# Substitutions in a nanobody against an ACT domain-containing protein

The target is an ACT domain-containing protein from Cytophagales.

Target sequence: MNNSVTANEVTPATYRVVGFDRLRFVDDVTNAIPQDDTCRIVGLSFLADGVRVDGRLTVNIPDEGHRMKLDRQLRAIRGIVSVTQIN

Starting nanobody, numbered sequentially rather than by an antibody scheme: QLQLVESGGGLVQAGGSLRLSCTASGSVNAQGWFRQGPGKEREFVASINWESGITSYVDSVKGRFTISRDNAKNTLYLQMNSLKSEDTAVYYCAAFVGRGSPYSNHWGKGTRVTVSS

Modelled complex:
């Protein structure tokens, strides 16, 4: 067993978010971020083609509680198909 | 190659009901319903999330339309009750295939729903 890392390291979480294209889908993605200045969008890249919206959201997340809340809110977006953390 | 076949459209009087079906010929990652009325852009109607079972509807159809799925038959349904003239449209089943590669979008040919007053 290798030596454990003794220091915490914060790495932005990147989510792939896929859903059905509809008015305000991406608005709902950005609104899923807690508005308390503790979670910050680092990257946002979405493409929509009239059927599908597909993109990536990268967020600085301070702790597991915020991560679980964000994950739950993203999965509750109307028209959501999948939410996958990819890092 | 994926094929989507819609059925169940027709002419119905206001207040009536129709049930639309969409059968996919192969595996899909997601399915939902869109519609395009005369002179309008295509709009989202309803979807169902595969993992959670959570349904989504455009506001104008909430309480009147119900989306459901029969996984064994690979078939998506849209039960449309209390139909209104504004529901007149060609209804399209839509599907995505793929998650990690470029998704391909697939549409059925559509099934026409006409609601008369």
């Amino acid at each position: 067993m290798n030596n454990s890392v003794t220091a915490n390291e914060v790495t932005p979480a990147t989510y792939r978010v896929v859903g059905f294209d509809r008015l305000r889908f991406v608005d709902d993605v950005t609104n899923a971020i807690p508005q308390d200045d503790t979670c910050r969008i680092v990257g946002l890249s979405f493409l929509a083609d009239g059927v599908r919206v597909d993109g990536r959201l990268t967020v600085n997340i301070p702790d597991e509680g915020h991560r679980m809340k964000l994950d739950r809110q993203l999965r509750a977006i109307r028209g959501i198909v999948s939410v996958t953390q990819i890092n | 190659q994926l094929q989507l076949v819609e059925s169940g459209g027709g002419l119905v009087q206001a207040g009536g009901s129709l049930r639309l079906s969409c059968t996919a010929s192969g595996s899909v990652n997601a399915q939902g319903w869109f519609r395009q009325g005369p002179g309008k852009e295509r709009e989202f109607v309803a979807s169902i999330n595969w993992e959670s079972g959570i349904t989504s509807y455009v506001d104008s159809v909430k309480g009147r339309f119900t989306i459901s799925r029969d996984n064994a038959k690979n078939t998506l349904y849209l039960q449309m009750n209390s139909l209104k003239s504004e529901d007149t449209a060609v209804y399209y089943c839509a599907a995505f295939v793929g998650r990690g590669s470029p998704y391909s979008n697939h549409w059925g040919k559509g099934t026409r729903v006409t609601v008369s007053s």

All structures and binding effects described here are computed predictions, not measurements.

## Step 1: N29E and F96K

Against the starting design, which is the first reference, N29E and F96K are predicted to leave the nanobody a poorer binder. Its Asn29 has no steady contact, but Phe96 lies against target Val18, Gly19, Phe20, Val51, Arg52 and Val81. The variant cannot be placed reliably. Lysine probably suits this largely nonpolar patch badly, although its effect is not isolated.

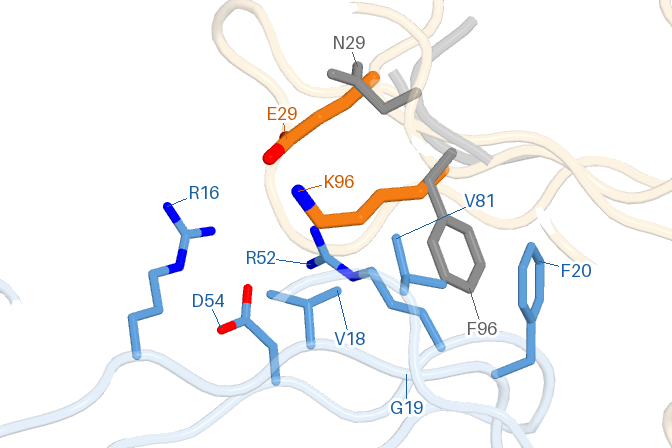
F96K and N29E, with old side chains in gray, new ones in orange, and target residues including Val18, Phe20 and Arg52 in blue. Dashes in these pictures mark polar contacts in a single prediction; the text counts only contacts that most of the models share.

## Step 2: N49I and N105M

The computed verdict on N49I with N105M is improved binding. Binder Asn49 hydrogen-bonds to the backbone of target Ile80, whereas Ile49 only grazes Ile80 and Val81. Binder Met105 gives up the asparagine's hydrogen bonds to target Asp49 and Arg52, but still rests on Arg52 and also reaches Phe20 and Val51. The added nonpolar contact may outweigh the lost bonds. The pair becomes the reference.

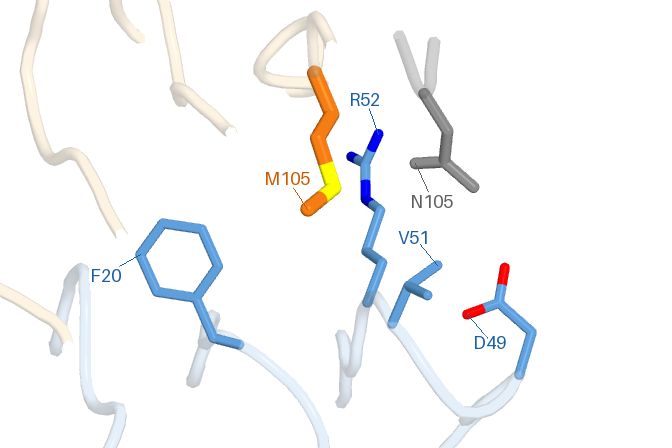
N105M beside target Phe20, Asp49, Val51 and Arg52.

## Step 3: G32M and S56Y

The G32M/S56Y variant falls far short of the reference in predicted binding. In the reference, Gly32 just meets target Phe20, while Ser56 lies against target Arg78 and hydrogen-bonds to the Gly79 backbone. No dependable arrangement emerges for the variant. Both substitutions add bulk where small residues approach the target, so crowding is a plausible cause.

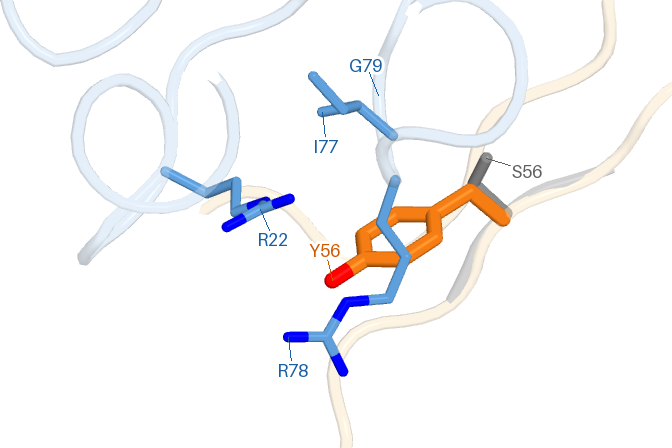
S56Y superimposed on the reference pose, near target Arg78 and Gly79.

## Step 4: Q31I and I49L

When Q31I and I49L are introduced into the reference, modelled binding improves. Binder residue 31 brushes target Phe20 both before and after. Leu49, however, settles against target Val81, which Ile49 hardly reaches. Leucine branches farther from the backbone and may fit better here, though either substitution could contribute. Both are carried forward.

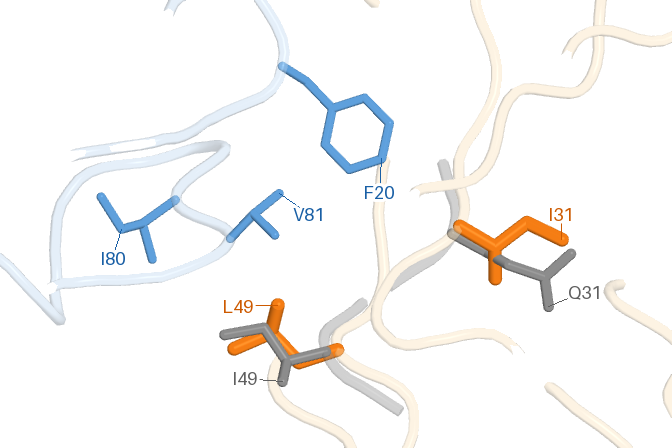
I49L and Q31I with target Phe20, Ile80 and Val81.

## Step 5: A30L and S56N

Relative to the reference, A30L and S56N are expected to make a much poorer binder. Binder Ala30 nestles against target Phe20 and Val81, and Ser56 bonds to the target backbone at Gly79. The variant's position is uncertain. Leucine may overfill the alanine's space, or asparagine may fail to reproduce the serine's bonding geometry.

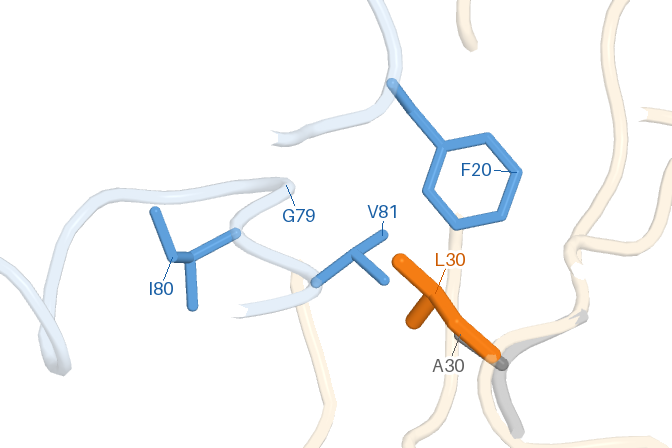
A30L overlaid on the reference pose, near target Phe20 and Val81.

## Step 6: G32N and S56R

For G32N with S56R, the prediction is greatly reduced binding. The binder again gives up Gly32, near target Phe20, and Ser56, against target Arg78 and Gly79, and no trustworthy complex results. Arginine could repel target Arg78, but increased size is the explanation that also fits step 3.

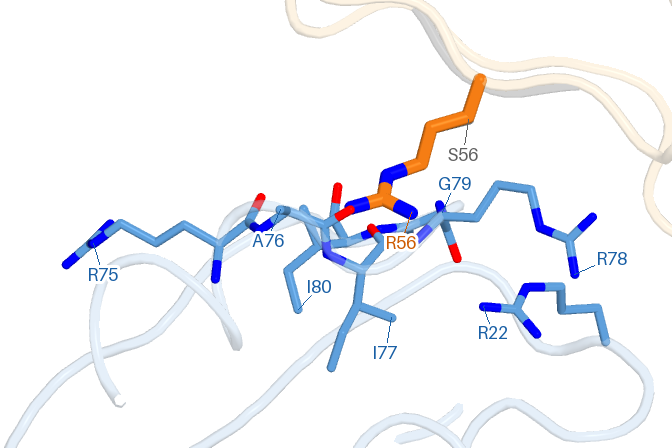
S56R laid onto the reference pose, near target Arg22, Arg78 and Gly79.

## Step 7: P102Y and M105E

The P102Y/M105E variant's computed binding underperforms the reference by a wide margin. Binder Pro102 only skims target Arg16, whereas Met105 covers target Phe20, Val51 and Arg52. The new contacts cannot be assigned with confidence. A carboxylate would plausibly replace the methionine's packing poorly, though the tyrosine may share the blame.

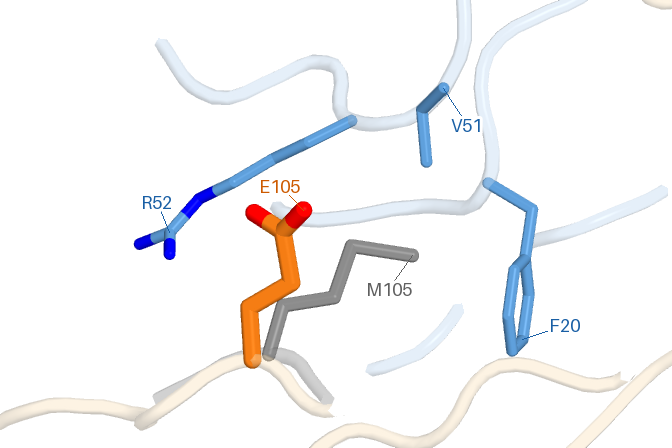
M105E superimposed on the reference pose, with target Phe20, Val51 and Arg52.

## Step 8: G98I

Introducing G98I into the reference improves predicted binding. Binder Gly98 has no stable contact, and Ile98 only lightly meets target Val81 and Ser82, which alone explains little.

Nearby, the backbone of binder Ser101 gains a hydrogen bond to target Arg16, and Tyr103 gains one to target Asp54. Other contacts lapse, including the Tyr103 backbone bond to target Arg52 and the packing of Met105 on target Val51. Replacing a flexible glycine may favor a different loop shape. G98I joins the reference.

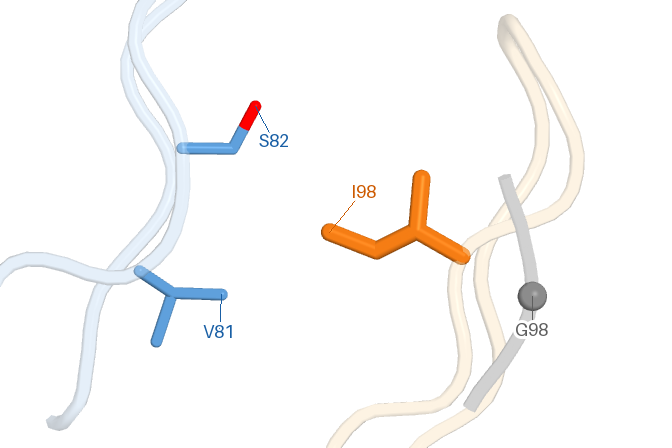
G98I beside target Val81 and Ser82.

## Step 9: F96Y and M105D

Against the reference, F96Y and M105D are predicted to yield a far poorer binder. Tyr96 keeps the phenylalanine's contacts with target Val18 and Val81 and adds Arg52, but loses Gly19 and Phe20. Asp105 forfeits the methionine's packing on target Phe20 and Arg52 and brings a negative charge close to target Asp49. Repulsion is a likely contributor, but this pair cannot separate the two effects.

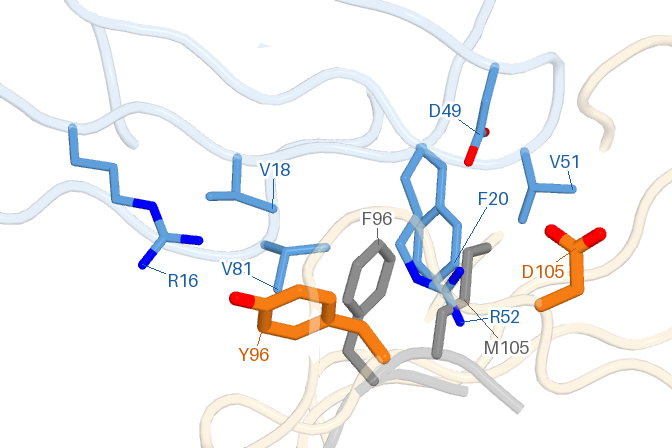
F96Y and M105D with target Val18, Phe20, Asp49 and Arg52.

## Step 10: M105S

The modelled verdict on M105S is reduced binding. Binder Ser105 hydrogen-bonds to target Asp49 and touches Val51, in place of methionine's contacts with Phe20 and Arg52. Contacts also shift elsewhere: the binder backbone at Val97 and Ile98 bonds to target Arg52, while Ser101 releases target Arg16. The new polar contacts apparently do not repay what is lost, and Met105 stays.

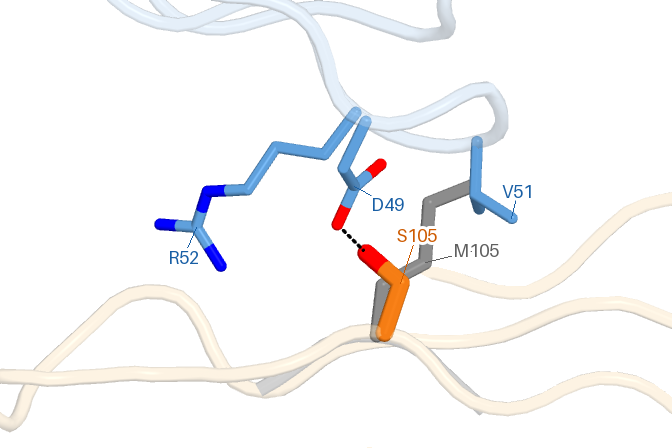
M105S with target Asp49, Val51 and Arg52, the earlier binder overlaid on the new pose.

## Step 11: F96Y and Y103V

The F96Y/Y103V variant outperforms the reference in predicted binding. Binder Tyr96 preserves the ring's contacts with target Val18, Gly19, Phe20 and Val81, and adds a hydrogen bond to the Gly19 backbone. The smaller Val103 keeps target Val18 but gives up Arg16 and Asp54.

A hydrogen bond gained without sacrificing ring packing could explain the improvement, although Y103V may also help. The result suggests that aspartate is the main liability in step 9. Both substitutions enter the reference.

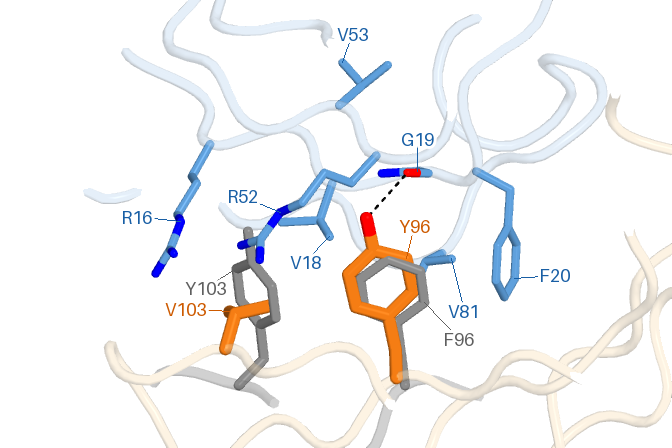
F96Y and Y103V with target Arg16, Val18, Gly19 and Phe20.

## Step 12: M105D

When M105D is introduced into the reference, computed binding is greatly weakened. Binder Met105 here rests on target Phe20, Val51 and Arg52. Asp105 instead forms a salt bridge with target Arg52 but also sits near Asp49. This single substitution suggests that an attractive charge pair cannot offset lost packing and a neighboring like charge.

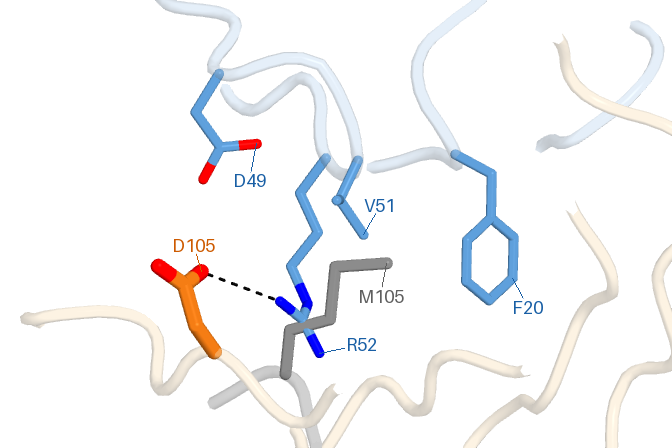
M105D among target Phe20, Asp49, Val51 and Arg52.

## Step 13: A30W and I31F

Compared with the reference, A30W and I31F are expected to leave a much weaker binder. Binder Ala30 fits against target Phe20 and Val81, with Ile31 at the fringe of Phe20. The variant has no well-defined placement. As in step 5, enlarging residue 30 may crowd the interface, but neither step tests that alone.

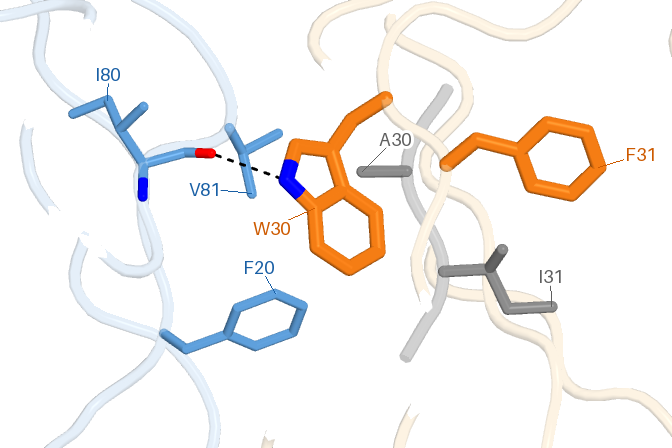
A30W and I31F with target Phe20, Ile80 and Val81.

## Step 14: I31V and L49F

The predicted verdict on I31V with L49F is sharply reduced binding. In the reference, Ile31 has only glancing contact with target Phe20, and Leu49 sits on target Val81. Without a reliable variant structure, the cause is unclear. A rigid ring may fit poorly at 49, or valine may alter support for the neighboring loop.

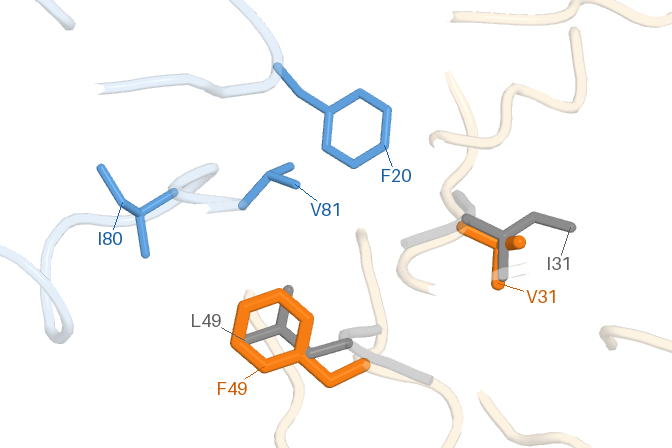
L49F and I31V near target Phe20, Ile80 and Val81.

## Step 15: S101T

The S101T variant's modelled binding roughly parallels that of the reference. Serine and threonine both hydrogen-bond to target Arg16 through the binder backbone, so the extra methyl group plausibly matters little. The reference keeps Ser101.

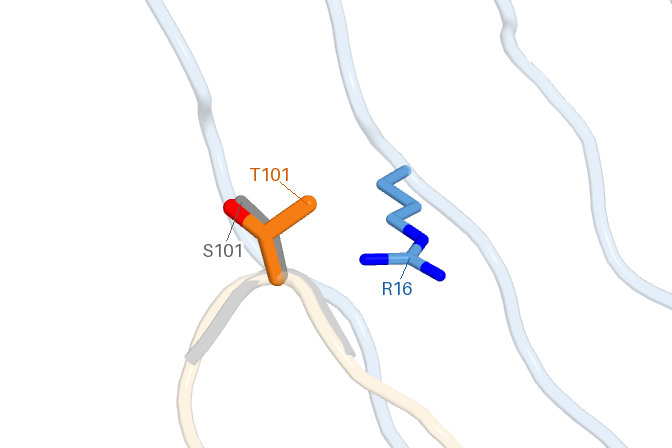
S101T beside target Arg16.

## Step 16: L49K and Y96L

With L49K and Y96L introduced into the reference, predicted binding weakens. Binder Lys49 still lies on target Val81, as leucine does. Leu96 retains target Gly19 and Phe20 but loses Val18, Val81 and the backbone hydrogen bond. The contacts point toward the missing aromatic side chain, without excluding a cost from lysine.

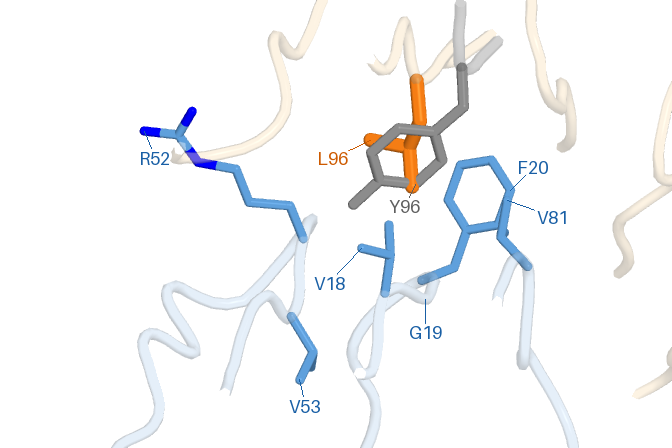
Y96L with target Val18, Gly19, Phe20 and Val81.

## Step 17: Y96L and S101P

Against the reference, Y96L and S101P are computed to give a poorer binder. Leu96 reaches target Gly19, Phe20 and this time Val81, yet again lacks the tyrosine's Val18 contact and Gly19 hydrogen bond. Pro101 loses the serine's backbone bond to target Arg16, although binder Arg99 forms one instead. The loss shared with step 16 suggests that leucine fills position 96 less well.

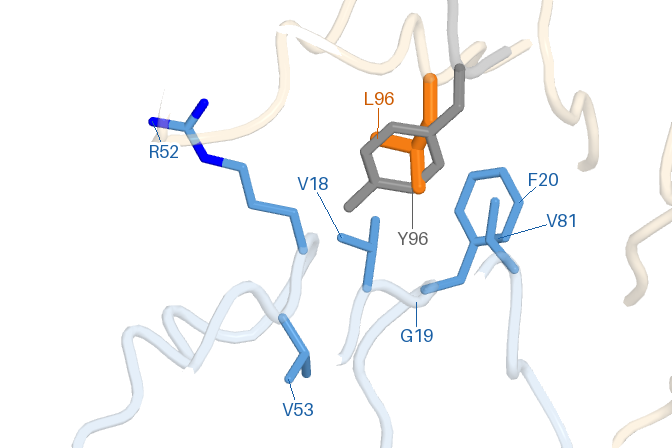
Y96L near target Val18, Gly19, Phe20 and Val81.

## Step 18: G32W and S47Y

The verdict on G32W with S47Y is much lower predicted binding. Binder Gly32 grazes target Phe20, and Ser47 lies against the same residue. No convincing bound arrangement is found for the variant. Two large rings may occupy the space that target Phe20 needs, and the reference stands.

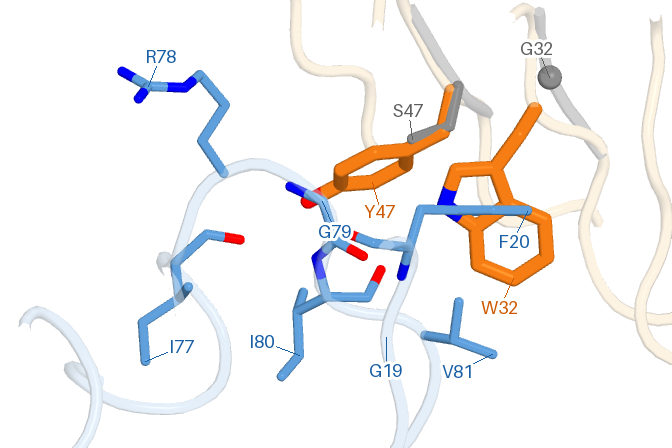
S47Y and G32W superimposed on the reference pose, near target Phe20, Gly79 and Val81.

## The final design and what the target favors

The best design is the reference from step 11, which carries Q31I, N49L, F96Y, G98I, Y103V and N105M. It is predicted to bind far better than the start, with a confidently modelled interface.

Final sequence: QLQLVESGGGLVQAGGSLRLSCTASGSVNAIGWFRQGPGKEREFVASILWESGITSYVDSVKGRFTISRDNAKNTLYLQMNSLKSEDTAVYYCAAYVIRGSPVSMHWGKGTRVTVSS

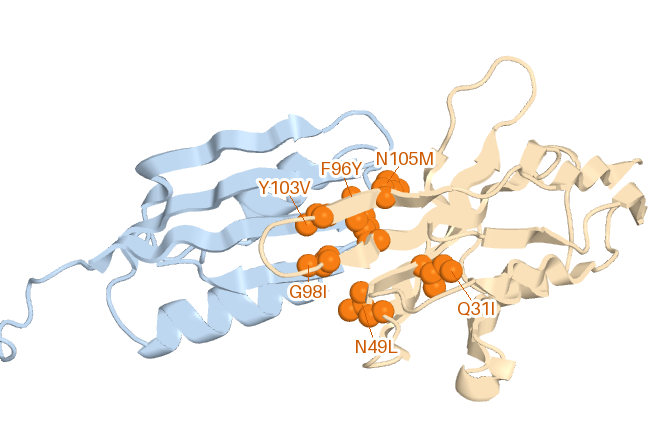
The final complex, with the target in pale blue, the binder in pale orange, and side chains that differ from the start as orange spheres.

The predictions favor a binder that encloses target Phe20 and covers the nonpolar Val18, Val51 and Val81. Binder position 96 is central and suits an aromatic ring, with tyrosine also able to bond to the target's Gly19 backbone. Methionine is the preferred residue among those tried at 105, and isoleucine improves on glycine at 98. Leu49 and Val103 supply aliphatic contacts, although each, like Ile31, is favored only as part of a pair.

Binder Phe34, Arg42, Phe44 and Trp107 complete the packing around target Phe20 and Val51, and Asp59 forms a salt bridge with target Arg78; none of these is varied. Binder Ser56 bonds to the target's Gly79 backbone, while position 101 reaches target Arg16 through its own backbone and accepts serine or threonine.

The predictions disfavor an acidic residue at binder position 105, close to target Asp49, and to a lesser degree serine there. On the evidence of paired substitutions only, they also disfavor lysine or leucine at 96, phenylalanine at 49, and larger replacements for Ala30, Gly32, Ser47 and Ser56, whose small size appears to let the target sit close.